The target is a CopY family transcriptional regulator from Archaea. Its site combines a helical face with adjoining strands and loops, and mixes small aliphatic and hydroxyl side chains with several basic ones. All structures and binding effects described here are inferred by computation, not observed.

Target sequence: MVNQLSNIKKIQLEKKGLETILSTLEADIMHLLWKKSPLRVKEIHKELGEKHDVALTTIAVTTDRLYQRGIVKRHIEPGRGGLHYLYYPSKSKNEFGKTIVDQTVNKLIETFGSAAVSYFDQRFKKSVKSKK

Starting minibinder, 63 residues: GPFPYDTPLSDEILREYDEAQDEYMREHGLSEDDEDDELYQPGSPFMQQIKQDAEERYLRRRQ

The two are predicted to dock like this:
């Protein structure tokens, strides 16, 4: 099925905030962790499982994938029932947001080259004047 | 693999995780309550089985 060459999915730019690069579940996990970290997978599931109608394994695999992407960190602690991972954000919410913006701008420059650089250079000059 | 980390899992594959867990729990007479935390750790035999079952179900349905 190769009739979708022009169907490059827009990085859902009409969506806001974290959902430009995270699923709805991933975004909710991150908001939860920024508020209440560190948390175990069971505690994340207790807060979000019913809302999203997902099982513990789904939270576990989703959180592990956030860890593999470096978006969250984890450490092992002894607890009831053995050892368990506690997850927490790698960056503050604001720092994570800056990372997304930086990566998005860099991708636009990579894709469109000097045209993108010139556009942003002129846009930044206008934006600074407007804010004053 | 077919599920790169830099792309969120789709709702389709996540549903297969839920179904795989439900089937496993039913087959073994288990429930989520008070299960050992180690069961849900990445790389545990349980999580590896659920992942394998979910991915297998997903790929089978794509035919």
């Amino acid at each position: 099925m190769v009739n979708q060459l022009s169907n490059i999915k827009k990085i859902q730019l009409e969506k806001k905030g974290l959902e430009t690069i995270l699923s709805t579940l991933e975004a909710d996990i991150m908001h939860l962790l920024w508020k209440k970290s560190p948390l175990r997978v069971k505690e994340i599931h207790k807060e979000l499982g019913e809302k999203h109608d997902v099982a513990l394994t789904t939270i576990a695999v989703t959180t592990d994938r956030l860890y593999q992407r470096g978006i969250v960190k984890r450490h092992i602690e002894p607890g009831r029932g053995g050892l368990h991972y506690l997850y927490y954000p790698s960056k503050s919410k604001n720092e994570f947001g800056k990372t997304i913006v930086d990566q998005t701008v860099n991708k636009l420059i990579e894709t469109f080259g000097s045209a993108a650089v010139s556009y942003f250079d002129q846009r930044f000059k206008k934006s600074v004047k407007s804010k004053k | 693999g077919p599920f790169p980390y830099d792309t969120p899992l789709s709702d389709e594959i996540l549903r297969e995780y839920d179904e795989a867990q439900d089937e496993y729990m039913r087959e073994h007479g288990l429930s989520e309550d008070d299960e050992d935390d180690e069961l849900y750790q990445p790389g545990s035999p349980f999580m590896q089985q659920i992942k394998q079952d979910a991915e297998e179900r997903y790929l089978r349905r794509r035919q």

The binder's N-terminal loop runs past target Arg65, its helices meet target Thr57, Thr58 and Val61, and its acidic central loop reaches target Arg40, Lys42 and the strand around His84. Mutations always refer to the binder.

## Variant 1

Tyr17→His/Glu32→Asn/Tyr40→Phe: predicted to be a far worse binder than the starting design. Originally, binder Tyr17 rests on target Val61, binder Glu32 hydrogen-bonds to the backbone of target Leu56, and binder Tyr40 lies against target Lys42, Leu56 and Thr57. The variant cannot be placed reliably on the target, so its contacts are unknown and no single mutation can be blamed.

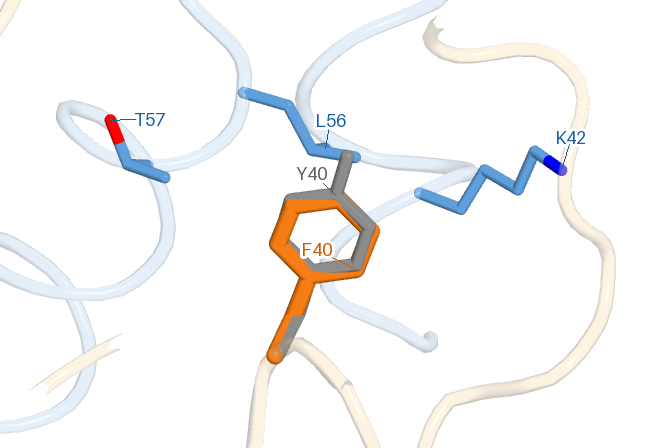
Tyr40→Phe beside target Lys42, Leu56 and Thr57, with the old side chain in gray, the new one in orange and target residues in blue. The close-ups each come from a single predicted structure, whose polar contacts are dashed; the text counts only contacts that most of the models share.

## Variant 2

Predicted binding by the Pro8→Tyr variant trails that of the running best by a wide margin. In the binder's N-terminal loop, Pro8 sits against target Leu22, Ser23 and Glu26, whereas tyrosine yields no dependable binding geometry. The loop may need proline's rigidity, or there may be too little room for an aromatic ring.

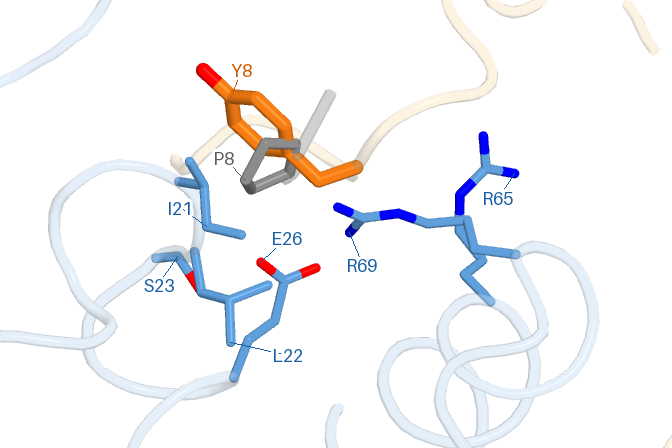
Pro8→Tyr with target Ile21, Leu22, Ser23, Glu26, Arg65 and Arg69.

## Variant 3

With Gly1→Ser in place, the binder is predicted to roughly match the running best. Neither residue makes a lasting contact with the target, which fits a neutral result at the chain's tip. The mutation is not kept.

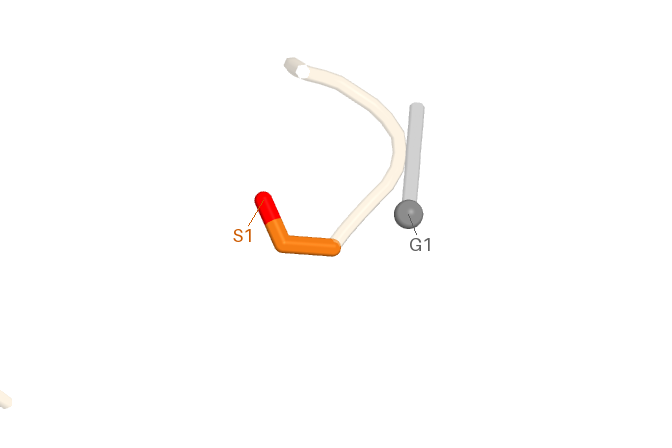
Gly1→Ser, with no target residue near enough to be drawn.

## Variant 4

The model suggests that Ser31→Asn leaves affinity for the target higher than before. This central-loop position has no stable target contact with either side chain, so the contacts do not explain the gain. The variant becomes the running best.

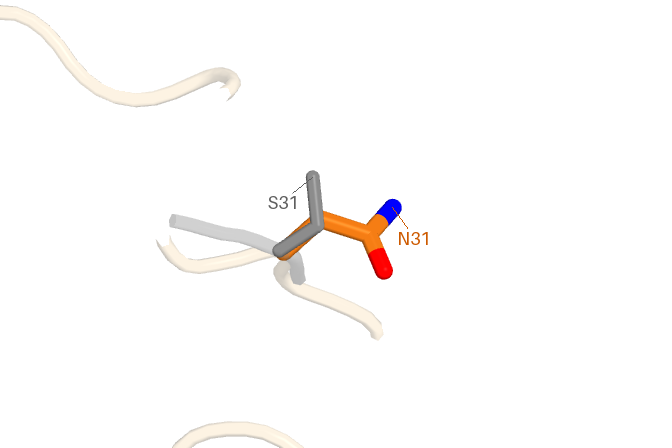
Ser31→Asn, with no target residue within drawing range.

## Variant 5

Glu38→Asp/Gln41→Gly/Pro42→Ala: probably a worse binder, according to the model. In the central loop, binder residue 38 gives up its hydrogen bond to the backbone of target Leu83 and meets target His84 instead. Binder Gln41 lies against target His84 and Tyr85, whereas glycine only grazes the strand. Binder Ala42 retains target Asp64 and gains backbone hydrogen bonds to target Arg74 and Tyr87. These bonds apparently do not offset the losses, although the mutations cannot be judged separately.

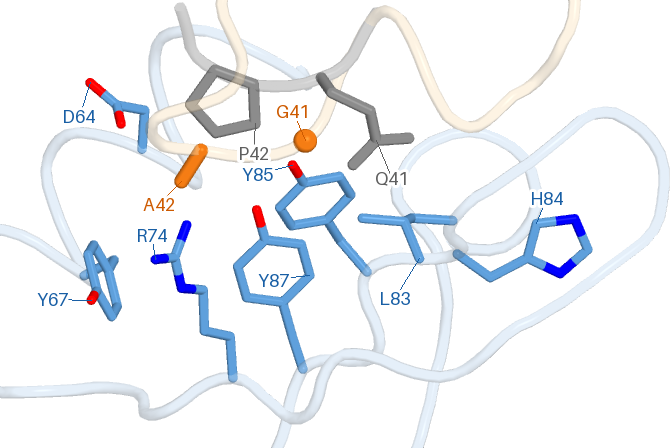
Pro42→Ala and Gln41→Gly with target Asp64, Tyr67, Arg74, Leu83, His84, Tyr85 and Tyr87.

## Variant 6

Computed binding by the Glu35→His/Asp37→Gly/Pro42→Ala variant falls far behind that of the running best. Binder Asp37 forms salt bridges with target Arg40 and Lys42, which glycine cannot make. Binder residue 35 loses its backbone hydrogen bond to target Lys42, and binder Ala42 keeps target Asp64 but not Tyr85. Removing negative charge beside a basic patch is a plausible cause, though added loop flexibility may contribute.

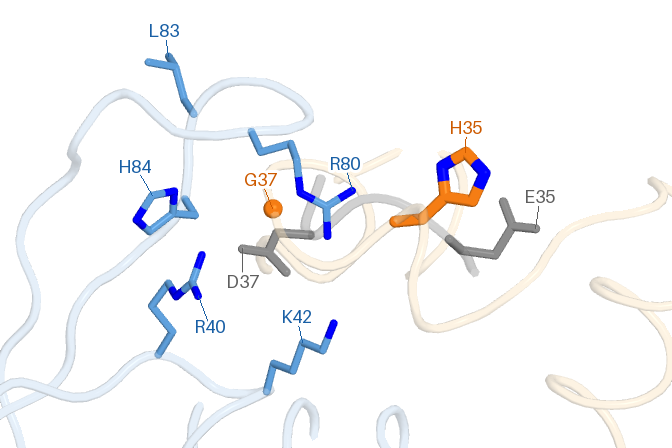
Asp37→Gly and Glu35→His with target Arg40, Lys42, Arg80, Leu83 and His84.

## Variant 7

With Ile13→Leu/Asp18→Ser/Ile50→Val in place, the binder is predicted to outbind the running best. In the first helix, binder Ser18 preserves aspartate's hydrogen bonds to target Thr58 and the Ala55 backbone. New hydrogen bonds run from the backbone of binder residues 14 and 18 to target Thr58, and from that of binder Tyr17 to target Thr57. Binder residue 50 still touches target Thr57, and binder residue 13 stays off the interface.

A small, neutral serine may let the helix settle closer, but its effect is not isolated. All three mutations are carried forward.

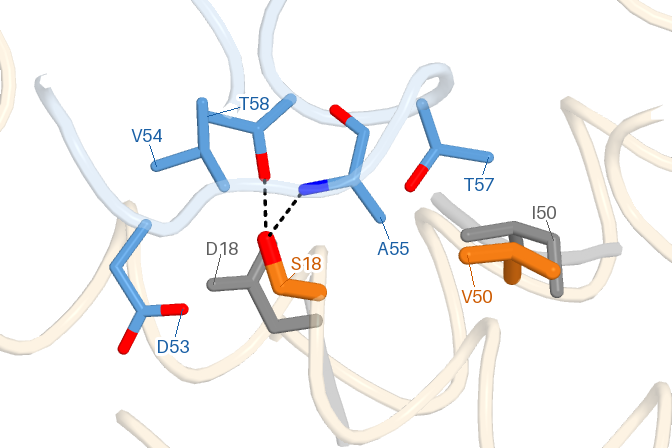
Asp18→Ser and Ile50→Val with target Asp53, Val54, Ala55, Thr57 and Thr58.

## Variant 8

The model suggests that Ser18→Asp/Glu38→Asp/Val50→Ile leaves affinity lower than before. With binder positions 18 and 50 reverted, the backbone hydrogen bonds from binder Leu14 and Tyr17 to the target threonines disappear. Binder residue 38 only skims target Gly81 to Leu83 in either form. This supports a benefit from Ser18, Val50 or both, although Glu38→Asp may share responsibility.

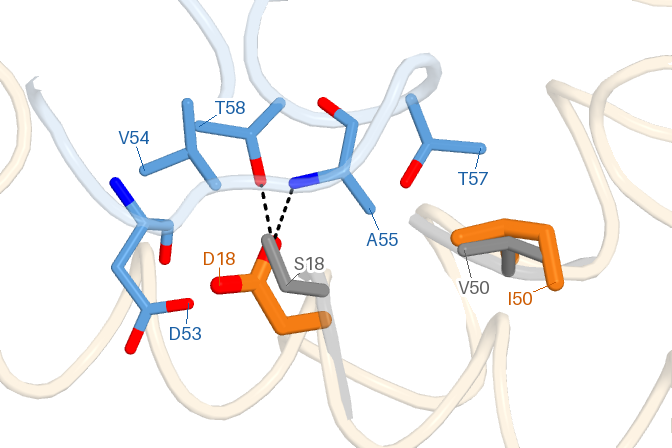
Ser18→Asp and Val50→Ile with target Asp53, Val54, Ala55, Thr57 and Thr58.

## Variant 9

Leu14→Lys: expected to be a worse binder. In the first helix, binder Leu14 sits against target Thr58 and hydrogen-bonds to it through the backbone. Lysine touches target Val54 and Thr58, but that bond is lost, as is the one from binder Tyr17 to target Thr57. A long, charged side chain may disturb how the helix seats.

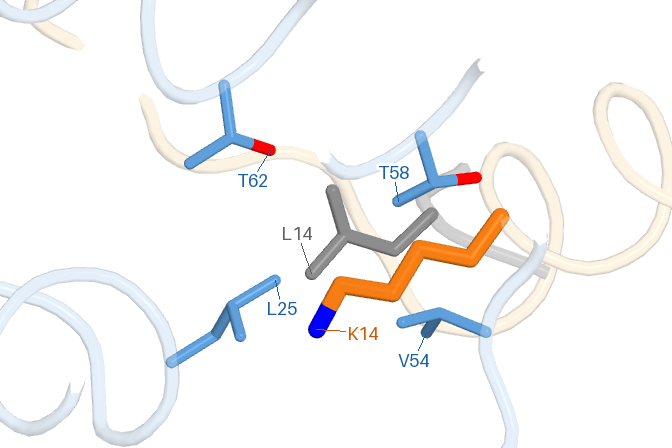
Leu14→Lys with target Leu25, Val54, Thr58 and Thr62.

## Variant 10

Predicted binding by the Phe3→His/Pro4→Lys/Glu38→Lys variant lags far behind that of the running best. Binder residues 3 and 4 lose their backbone hydrogen bonds to target Arg65. Binder Lys38 makes only marginal contact, as the glutamate does, but neighbouring Asp37 loses its salt bridge to target Lys42. Added positive charge near basic target residues could explain the disruption in both loops.

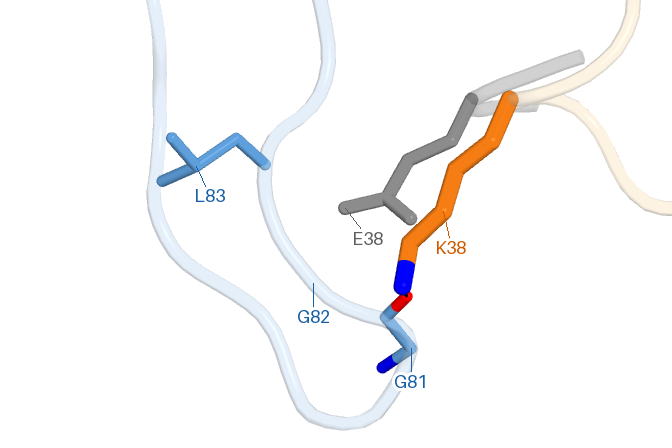
Glu38→Lys with target Gly81, Gly82 and Leu83.

## Variant 11

With Gln21→His in place, the modelled binder appears to match the running best. Like glutamine, histidine at this first-helix position lies against target Ala55 and Thr57 and hydrogen-bonds to the threonine. Bonds to the backbone of target Thr57 and Leu56 are among the contacts lost, seemingly at little net cost. The running best is unchanged.

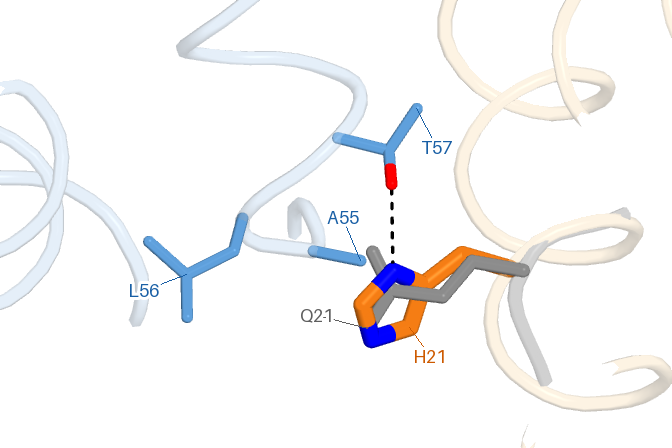
Gln21→His with target Ala55, Leu56 and Thr57.

## Variant 12

The model suggests that Thr7→Val leaves affinity about where it was. Binder residue 7 hydrogen-bonds to target Arg65 through its backbone in both designs, so the threonine hydroxyl seems dispensable. The mutation is not adopted.

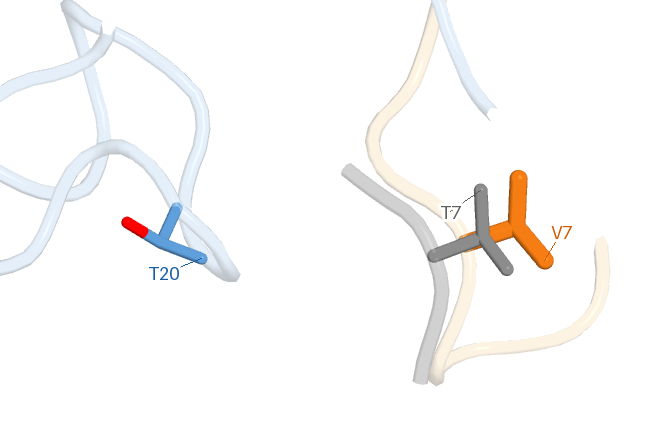
Thr7→Val with target Thr20.

## Variant 13

Leu14→Asp/Asp36→Glu/Tyr40→Ile: a far worse binder in the prediction. The binder docks differently, with its Asp14 pairing with target Arg65 where leucine meets target Thr58. Binder residue 36 leaves target Gly81, while binder Ile40 loses target Lys42 and picks up target Val41 and Ala60. The new salt bridge may reflect a displaced helix more than a useful addition, but the individual effects are unresolved.

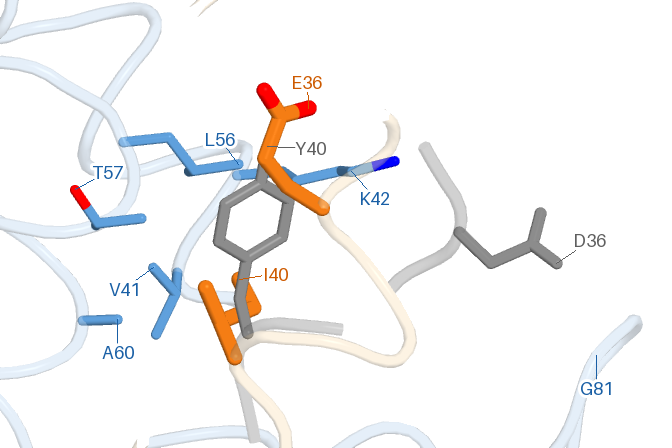
Tyr40→Ile and Asp36→Glu with target Val41, Lys42, Leu56, Thr57, Ala60 and Gly81.

## Variant 14

Computed binding by the Glu35→Asp/Gln41→Arg/Lys51→Gln variant trails that of the running best. Binder Asp35 exchanges a backbone hydrogen bond to target Lys42 for salt bridges with target Lys42 and Arg80. However, binder Arg41 touches target Tyr85 without glutamine's bond to the target Leu83 backbone, and binder residue 51 leaves target Val61. Binder Ser18 and Gln21 also pack less against target Ala55. Together these losses may outweigh the added charge pairing.

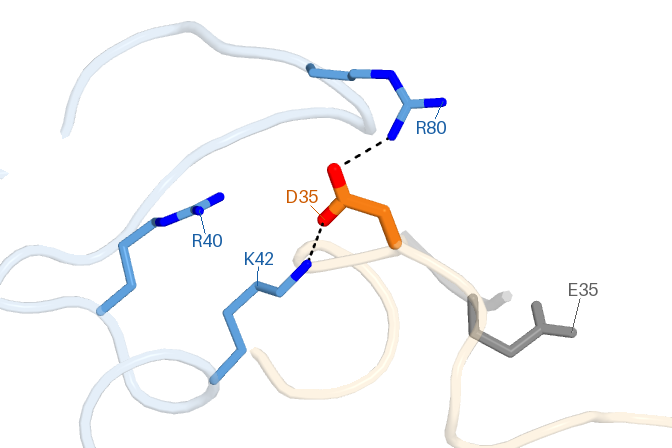
Glu35→Asp with target Arg40, Lys42 and Arg80, the old binder superimposed on the new pose.

## Variant 15

With Leu9→Met in place, the binder is predicted to underperform the running best. Leucine at this N-terminal loop position rests on target Arg65, and methionine additionally reaches target Val61 and Thr62. The broader contact does not explain the decline, though ordering a more flexible side chain may carry a cost.

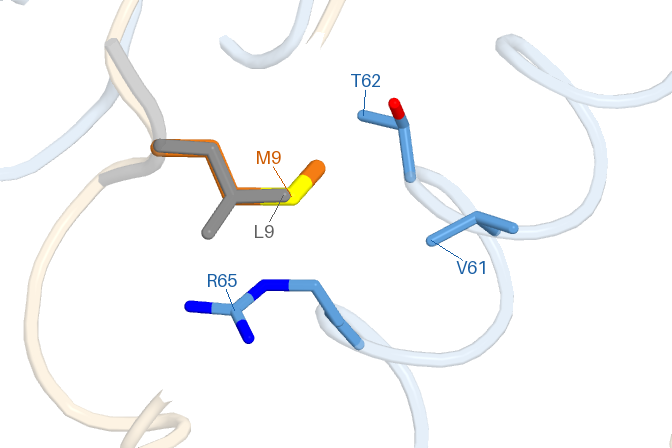
Leu9→Met with target Val61, Thr62 and Arg65.

## Variant 16

The model suggests that Leu14→His leaves affinity much lower than before. Leucine lies against target Thr58, whereas the histidine variant has no trustworthy placement. Taken with the lysine and aspartate variants, this suggests that binder position 14 prefers an aliphatic side chain to a polar or charged one.

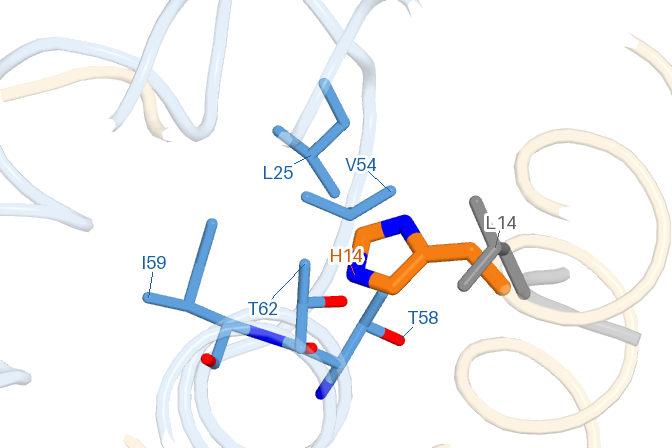
Leu14→His, superimposed on the earlier design's pose, with target Leu25, Val54, Thr58, Ile59 and Thr62.

## Variant 17

Gln21→His/Tyr40→Trp/Gln41→Leu: predicted to be a better binder. Binder Trp40 keeps tyrosine's contacts with target Lys42, Leu56 and Thr57, extends to target Ala60 and hydrogen-bonds to target Thr57. Binder Leu41 trades glutamine's hydrogen bond for packing along target Leu83, His84 and Tyr85. Binder Asp37 and Glu38 also gain main-chain pairing with target Gly81 and Leu83, respectively.

Binder His21 contacts target Ala55 and Thr57 as in variant 11, where it is neutral alone. The gain therefore probably involves Trp40, Leu41 or both, perhaps through fuller nonpolar contact that steadies the loop. All three mutations are kept.

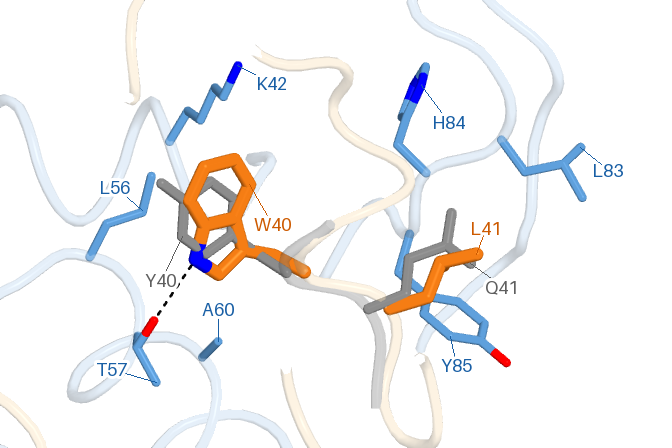
Tyr40→Trp and Gln41→Leu with target Lys42, Leu56, Thr57, Ala60, Leu83, His84 and Tyr85.

## Final design

Variant 17 is the best overall and is predicted to bind far better than the starting design, with a confidently modelled interface. It carries Ile13→Leu/Asp18→Ser/Gln21→His/Ser31→Asn/Tyr40→Trp/Gln41→Leu/Ile50→Val.

Final sequence: GPFPYDTPLSDELLREYSEAHDEYMREHGLNEDDEDDELWLPGSPFMQQVKQDAEERYLRRRQ

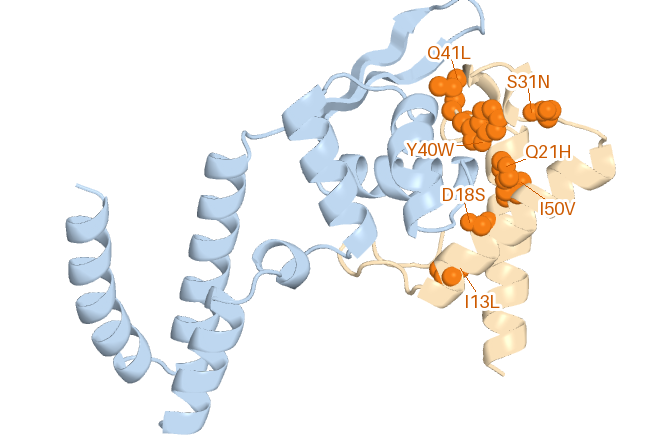
The final complex, with the target in pale blue, the binder in pale orange and side chains that differ from the start as orange spheres.

## What the target wants from a binder

Against target Ala55, Thr57 and Thr58, the predictions favor a closely seated binder helix with leucine at 14 and a hydrogen-bonding glutamine or histidine at 21. The smaller Ser18 and Val50 are favored as part of a combination.

In the binder's central loop, they favor an acidic residue at 37 facing target Arg40 and Lys42. A large, hydrogen-bonding aromatic at 40 fares well together with a leucine at 41 covering the target strand. Asparagine at 31 is also preferred, without an evident contact. In the N-terminal loop, they favor retaining Pro8, Leu9 and a shape that presents the backbone of binder residues 3, 4 and 7 to target Arg65.

The predictions disfavor polar or charged residues at binder position 14, tyrosine at 8, and combinations that add positive charge to the loops or trim their contact residues to glycine and alanine. Extra contacts or salt bridges do not by themselves ensure higher predicted affinity.